# Reshaping a nanobody against a Herbaspirillum regulator

The target is a helix-turn-helix transcriptional regulator from Herbaspirillum.

Target sequence: MDSHKIAIGQRLRMIRLRMGISQNLFARALNTAPNHICQIERGRCVPGSRLLCLMREQFGIDITWLLSGHSASTSSSLLKREIAALVADYDRADANGKAFLIYTASFLAEGKEQKPGTIPTKKTGR

Starting nanobody, numbered sequentially along the chain: QVQLVESGGGLVQVGGSLRLSCVVSGSDSEPLVDGWYRQAPGKRREMVADIIRSGIEEYAGSVKGRFTISRDNAKKTSYLQMNNVKPEDTGVYYCRLFGEWLYWGQGTQVTVSS

Co-folded model of the target and the binder:
């Protein structure tokens, strides 16, 4: 058993069960046989490119996540949430608030210019 | 906030017909799946019918040929047409919708009298 195929099948099964639909309905929507979906979910084969396109097209499935277990934004998802929150606050602010946010961000960013040799670089560990 | 409101439930005689409606509010996007489930007293909730965005339908074997699911995208409404009803069709009928999340309605009672 290929562990990569098993993981893909488990993720596809999870997506299908989250939608609450049968393998039969899922297969019909993807123009394939229910047994084909069953075999993929059990890790016995992988979806081909045509099937992957239909998965994205019909159900909005994140194909990168399905195949790898990581979305395009996995490594930066926390940063993206923080930035999105900041943008939302900016968008809701009136003109004075927008100016204050820009001023404050600029002020803090200018203060980050480092003195030579004062802060050691740290590696991000796993 | 997404809300699903069922209507059209009630008392119906064996062999009769009833149409259930489910109106969706608070969603800007077209759902991927609309469905109807039912629960009889003391039993688990079971699928009755599903319809996906492309129009492909699936029915429980016990209702196939008697029930029809449909949807009206302009009214954001799904329908369950129940024909030739039987006593075993008695239960609480829930609509459900899958888009970004799975949503359920509050349920509507259908009672089939002999």
């Amino acid at each position: 058993m290929d562990s990569h195929k098993i993981a893909i099948g488990q993720r596809l099964r999870m997506i299908r069960l989250r939608m609450g639909i049968s393998q039969n309905l899922f297969a019909r929507a993807l123009n394939t046989a229910p047994n084909h979906i069953c075999q993929i979910e059990r890790g016995r084969c992988v979806p081909g490119s045509r099937l992957l396109c239909l998965m994205r097209e019909q159900f909005g499935i994140d194909i990168t996540w399905l195949l790898s277990g990581h979305s395009a934004s996995t490594s930066s998802s926390l940063l993206k949430r923080e930035i999105a929150a900041l943008v939302a606050d900016y968008d809701r602010a009136d003109a004075n608030g927008k100016a204050f946010l820009i001023y404050t961000a600029s002020f803090l960013a200018e203060g980050k210019e480092q003195k030579p040799g004062t802060i050691p670089t740290k590696k991000t560990g796993r | 906030q997404v809300q699903l409101v069922e209507s059209g439930g009630g008392l119906v005689q064996v062999g009769g017909s009833l149409r259930l409606s489910c109106v969706v509010s608070g969603s800007d996007s077209e759902p991927l799946v609309d469905g109807w489930y039912r629960q009889a007293p003391g039993k688990r909730r079971e699928m009755v019918a599903d319809i996906i965005r492309s129009g492909i339908e699936e029915y429980a074997g016990s209702v196939k040929g008697r029930f029809t699911i449909s949807r009206d995208n302009a009214k954001k409404t799904s329908y369950l047409q129940m024909n030739n009803v039987k006593p075993e069709d008695t239960g609480v009928y829930y609509c459900r919708l899958f888009g970004e999340w799975l949503y359920w309605g509050q349920g509507t009672q259908v009672t089939v009298s002999s």

All structures and binding outcomes here are computed predictions, and none comes from a measurement.

## CDR2 and the target helices

Once Ser54→Asn is made in CDR2, the predicted interaction with the target is undermined. Ser54 only grazes target Gln58, whereas Asn54 forms a hydrogen bond with it. The contacts do not explain the decline, but they show that an added hydrogen bond need not improve a design. The starting nanobody remains the parent sequence.

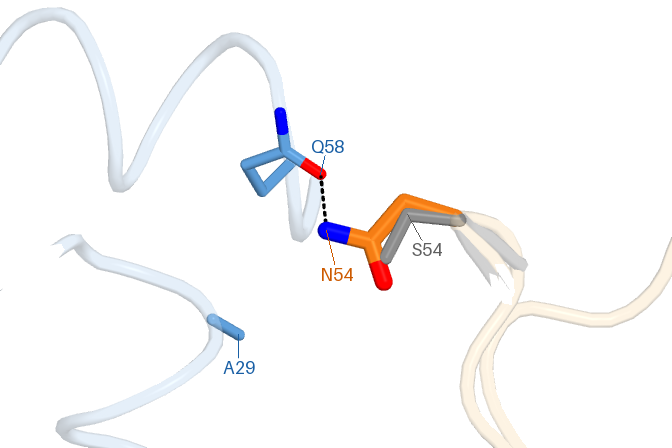
Ser54→Asn near target Ala29 and Gln58, with the old binder laid onto the new pose, the old side chain gray, the new one orange and target residues blue. In every panel, a dashed line is a polar contact in that particular model; the description keeps to bonds found in a majority of the models.

With Ile52→Phe + Ile56→Tyr + Glu58→His in place, the target is predicted to be engaged far worse than by the parent sequence. In the parent, these CDR2 isoleucines rest against target Leu25 and Ala29, and Glu58 hydrogen-bonds to target Ser22 and Asn24. The variant cannot be placed reliably and is dropped. Crowding by aromatic rings or loss of the glutamate's bonds could be responsible.

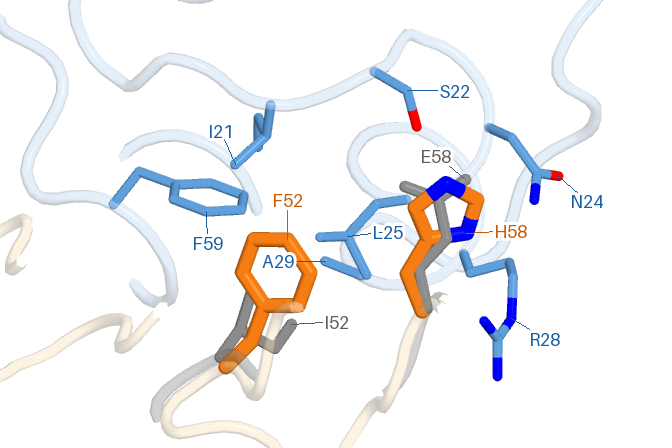
Glu58→His and Ile52→Phe, laid onto the parent's pose, near target Ser22, Asn24, Leu25 and Ala29.

## CDR1 and CDR3 at target Phe59 and Met19

Grafting Leu32→Ile + Glu57→Thr + Leu102→Met onto the parent sequence greatly improves its modelled grip on the target. In CDR1, Ile32 lies against target Phe59 as leucine did. In CDR2, Thr57 keeps the hydrogen bond to target Arg28, which is made through the binder's backbone. In CDR3, Met102 brushes target Arg18, Met19 and Gly20, where leucine had no lasting contact. The binder also shifts, so better overall seating may explain the gain, though no single substitution can be credited. This variant becomes the parent.

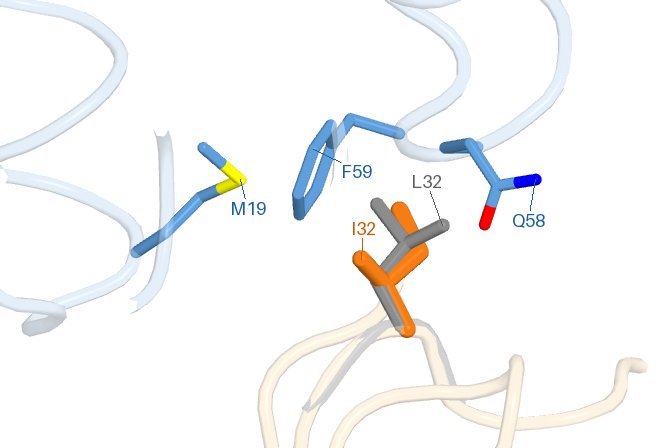
Leu32→Ile near target Met19, Gln58 and Phe59, with the old binder laid onto the new pose.

The Ile32→Glu + Phe98→Leu + Met102→Leu substitutions severely compromise predicted affinity. No dependable binding arrangement emerges, and the parent is kept. Glutamate puts a charge where Ile32 meets the ring of target Phe59, while leucine offers less surface than Phe98 lays against target Arg18 and Met19. Either could be costly, as could removing the light contacts of Met102.

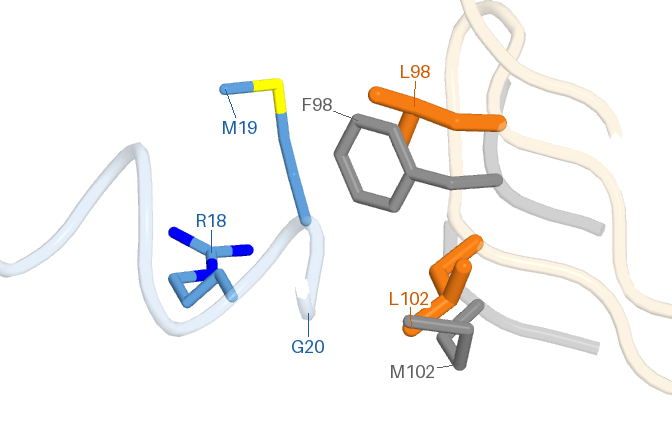
Met102→Leu and Phe98→Leu near target Arg18, Met19 and Gly20.

## Around the target's Gly20 loop

Following Asp50→Glu in CDR2, the binder is expected to bind far less tightly. Asp50 skims target Gly20, Ile21 and Leu25, while the longer glutamate presses against target Ile21 and Leu25, and the binder moves. Binder Ser54 gains a hydrogen bond to target Gln58, and binder Glu58 gains a salt bridge with target Arg28. However, Glu58 loses its bond to target Ser22, and Ile56 comes off target Leu25. The extra length seems to push the binder into a poorer position, and Asp50 stays.

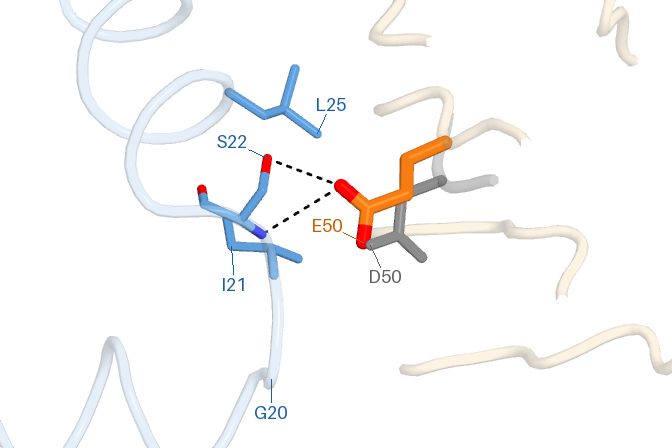
Asp50→Glu near target Gly20, Ile21, Ser22 and Leu25.

Once Phe98→Met is made in CDR3, the computed interaction is weakened. Phenylalanine covers target Arg18 and Met19, but methionine, in a shifted pose, keeps only Met19. A broad, rigid ring probably spans this patch better than a flexible chain. Phe98 is retained.

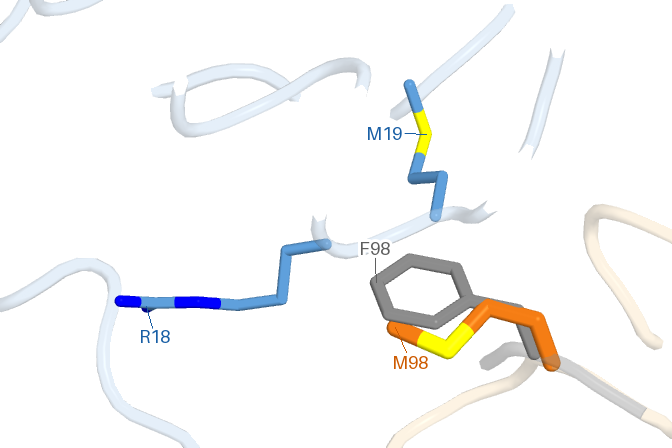
Phe98→Met beside target Arg18 and Met19.

## The hydrophobic surface at target Leu25 and Phe59

With Ile52→Phe + Ile56→Tyr + Arg96→Tyr in place, modelled engagement is far worse than for the parent sequence. The variant finds no convincing position and is discarded. Aromatic rings again replace the isoleucines on target Leu25 and Ala29. CDR3 also gives up Arg96, which hydrogen-bonds to the backbone of target Met19 and Gly20, so the damage could arise at either site.

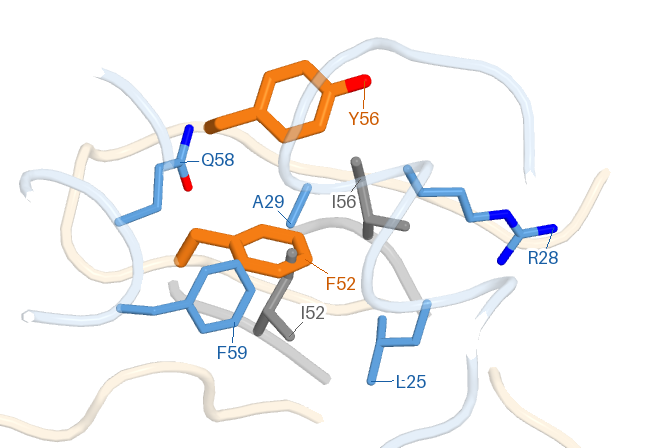
Ile52→Phe and Ile56→Tyr near target Leu25, Arg28, Ala29 and Phe59.

Grafting Ile52→Leu onto the parent sequence leaves its predicted grip about the same. Ile52 contacts target Leu25, Ala29 and Phe59. After a shift in pose, leucine keeps Leu25 and Phe59, suggesting that the contact from this position to target Ala29 is dispensable. The substitution is not carried forward.

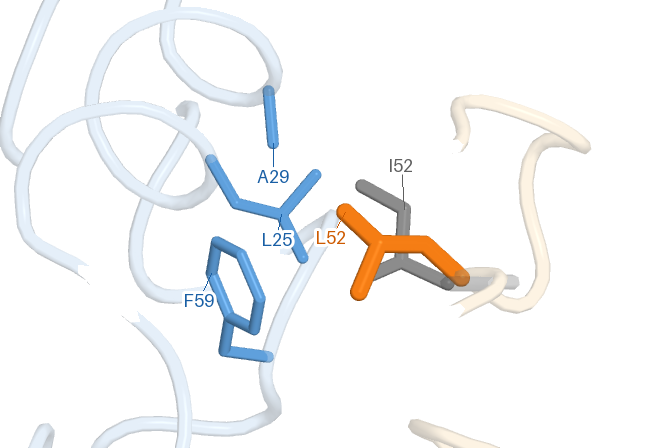
Ile52→Leu among target Leu25, Ala29 and Phe59.

The Ile32→Pro + Val33→Ala + Asp50→Pro substitutions sharply reduce computed affinity. No reliable complex is obtained, and the parent stands. Alanine shortens the side chain with which Val33 meets target Ile21. Proline restricts the backbone and has no amide hydrogen to donate, so it may distort CDR1 near target Phe59 or CDR2 near target Leu25.

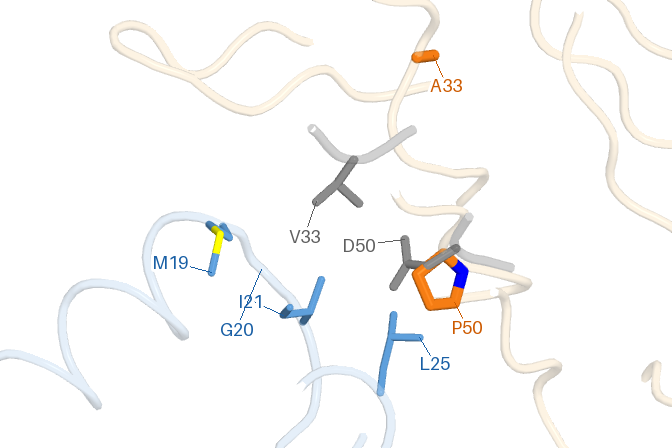
Asp50→Pro and Val33→Ala, laid onto the parent's pose, near target Gly20, Ile21 and Leu25.

Following Ile32→Phe + Arg53→Lys + Ile56→Thr, the binder is predicted to hold the target far less tightly. Phe32 extends the contact with target Phe59 to Gln58 and Gly60. Lys53 grazes target Glu57 and Gln58, where arginine had no stable contact. Thr56 keeps target Leu25 and Arg28 but loses Ala29. Bulk at position 32 or polarity at 56 may outweigh the added contacts, although the effects cannot be separated. None of these changes is kept.

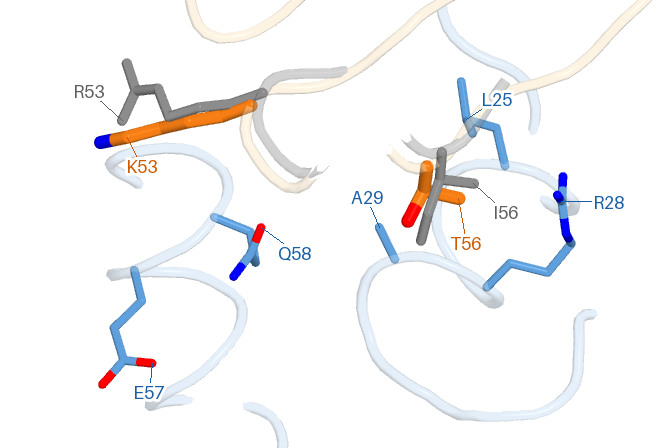
Ile56→Thr and Arg53→Lys near target Leu25, Arg28, Ala29, Glu57 and Gln58.

## Backbone contacts and neighbouring side chains

Once Thr57→Tyr + Arg96→Leu + Trp101→Ile are made, the predicted interaction is badly undermined. The variant has no trustworthy pose and is set aside. In the parent, Thr57 bonds to target Arg28 through its own backbone, and Trp101 makes no lasting target contact. Arg96→Leu is therefore the likeliest cause, since a leucine side chain cannot hydrogen-bond to target Met19 and Gly20.

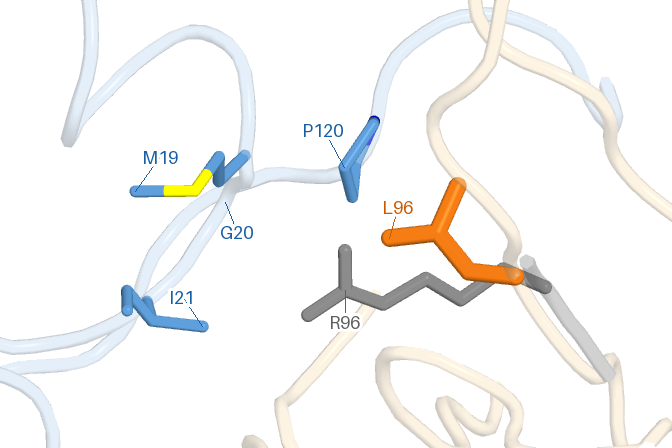
Arg96→Leu, laid onto the parent's pose, near target Met19, Gly20 and Ile21.

With Ile52→Val in place, the target is predicted to be engaged better than by the parent sequence. Valine keeps target Leu25 and Phe59 and releases Ala29 as the binder shifts. Leucine had the same partners without a gain, so the contacts alone do not explain the result. Valine's smaller, β-branched shape may allow a more comfortable fit. This variant becomes the parent.

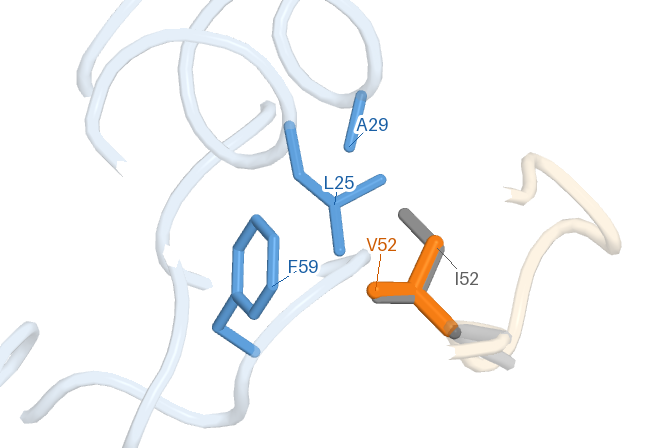
Ile52→Val near target Leu25, Ala29 and Phe59, with the old binder laid onto the new pose.

Grafting Ser54→Asn + Ile56→Val + Trp101→Arg onto the parent sequence improves its computed grip. Where Ser54 only brushed target Gln58, Asn54 lies against it and hydrogen-bonds to the backbone of target Ala29. In this parent Ile56 rests only on target Arg28, whereas Val56 also reaches Leu25 and Ala29. Position 101 has no persistent target contact before or after. Ser54→Asn was unfavorable alone in the starting nanobody, so either its effect depends on its neighbours or the other changes outweigh it. All three substitutions enter the parent.

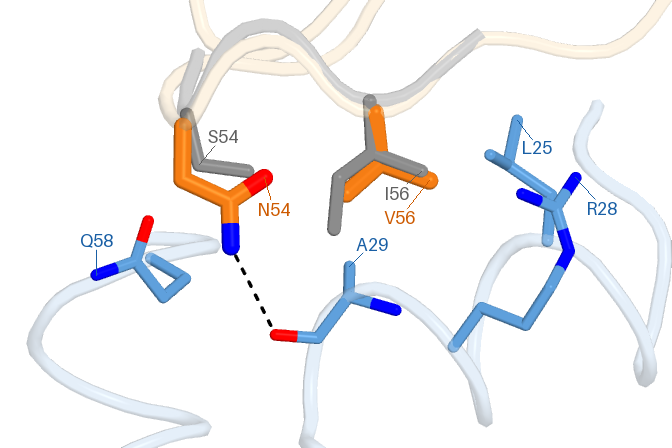
Ile56→Val and Ser54→Asn near target Leu25, Arg28, Ala29 and Gln58.

The Arg96→Gly substitution heavily compromises predicted affinity. Arginine lies over target Gly20 and bonds to the backbone of target Met19 and Gly20, and glycine keeps none of this. The binder moves, Glu58 loses its bond to target Asn24, and Phe98 leaves target Arg18. This isolated change suggests that Arg96 anchors the wider interface, and the arginine stays.

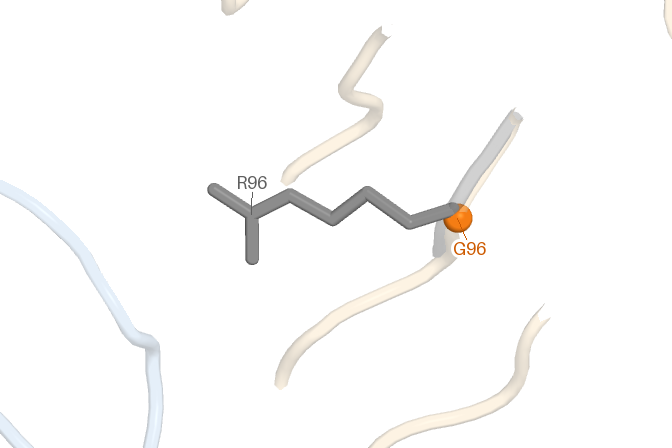
Arg96→Gly, with the old binder laid onto the new pose.

## The target helix from Asn24 to Ala29

Following Val56→Asp, the binder is expected to bind less tightly. Of valine's partners, aspartate keeps target Arg28 but loses Leu25 and Ala29. The hydrogen bonds from Asn54 to target Ala29 and from Glu58 to target Asn24 also disappear. A negative charge beside an arginine looks attractive, but nonpolar packing appears to matter more here. Val56 is retained.

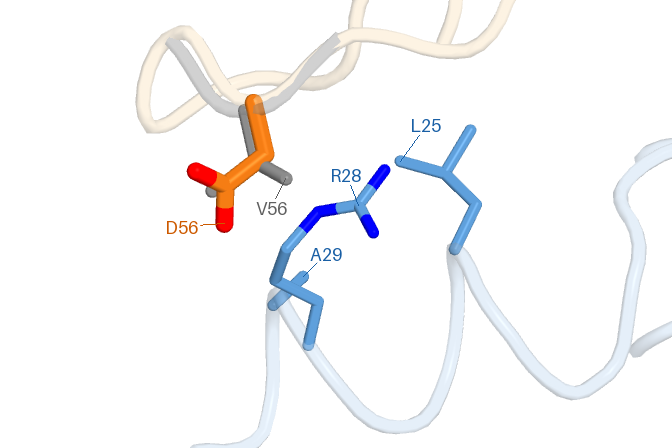
Val56→Asp beside target Leu25, Arg28 and Ala29.

Once Asp50→Phe + Glu58→Asp + Arg96→His are made, the modelled interaction is greatly weakened. The variant cannot be positioned with confidence, and the parent is unchanged. Phenylalanine adds bulk where Asp50 now rests on target Leu25. The shorter Asp58 may fail to reach target Ser22 and Asn24, and His96 may likewise fall short of the target backbone at Met19 and Gly20.

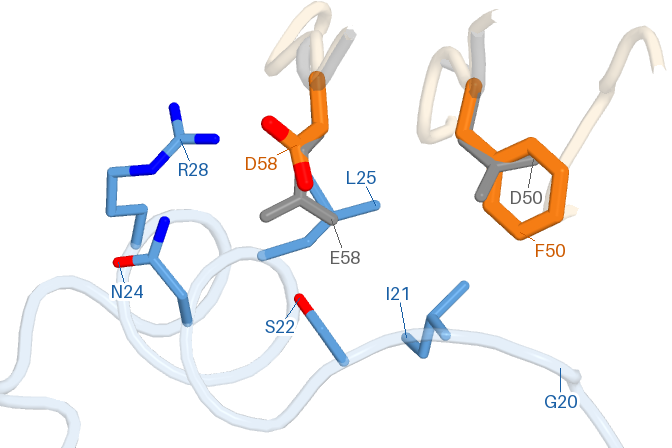
Glu58→Asp and Asp50→Phe, laid onto the parent's pose, near target Ile21, Ser22, Asn24 and Leu25.

With Asp50→Thr in place, predicted engagement is worse than for the parent sequence. Threonine contacts target Leu25 just as aspartate does, but binder Glu58 loses its hydrogen bond to target Asn24. Asp50 may help indirectly by keeping nearby groups aligned, and it is kept.

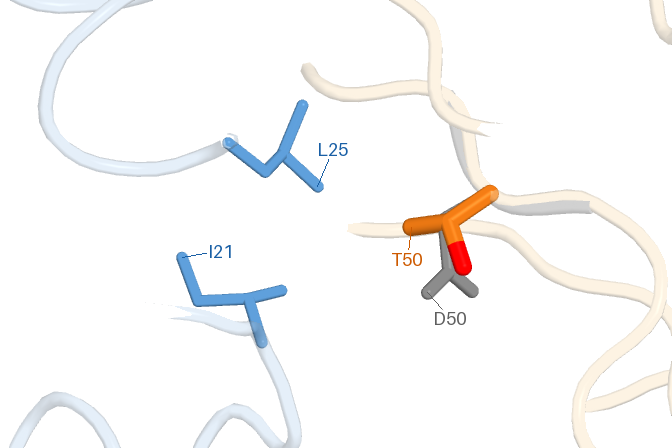
Asp50→Thr near target Ile21 and Leu25, with the old binder laid onto the new pose.

## The whole interface

The best design carries Leu32→Ile + Ile52→Val + Ser54→Asn + Ile56→Val + Glu57→Thr + Trp101→Arg + Leu102→Met. It is predicted to bind far better than the starting nanobody, with a confidently modelled interface.

Final sequence: QVQLVESGGGLVQVGGSLRLSCVVSGSDSEPIVDGWYRQAPGKRREMVADIVRNGVTEYAGSVKGRFTISRDNAKKTSYLQMNNVKPEDTGVYYCRLFGERMYWGQGTQVTVSS

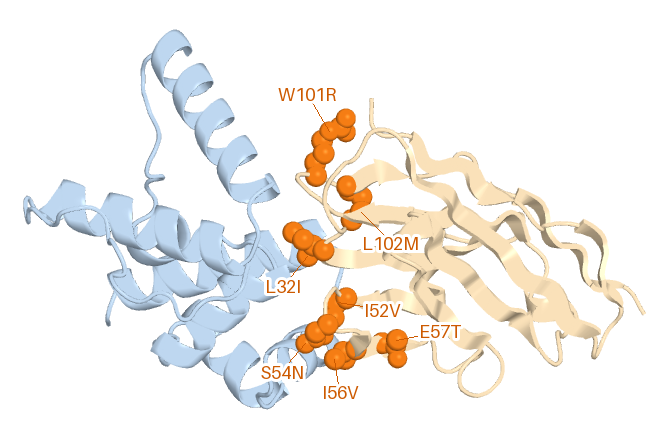
The final complex, with the target pale blue, the binder pale orange and the side chains that differ from the start shown as orange spheres.

The predictions favor a binder that combines compact hydrophobic side chains with well-placed polar anchors. Binder Ile32, Val33, Val52 and Val56 cover the surface formed by target Ile21, Leu25, Ala29 and Phe59, while the ring of Phe98 spans target Arg18 and Met19.

The best-supported polar anchor is Arg96, a long hydrogen-bond donor directed at the target backbone of Met19 and Gly20. Binder Glu58 bonds to target Ser22 and Asn24, and several poorer variants lose part of that link, though Glu58 is never changed alone. Binder Arg53 and Asn54 bond to the backbone of target Glu57 and Ala29 respectively, and the backbone of Thr57 bonds to target Arg28. At binder position 50, aspartate is preferred to both glutamate and threonine.

The predictions argue against removing Arg96, lengthening Asp50, placing an acid at position 56 or giving up the ring at 98. Aromatic residues at 32, 52 and 56, a charge at 32, and prolines at 32 and 50 also look unpromising, although that evidence comes only from combined substitutions.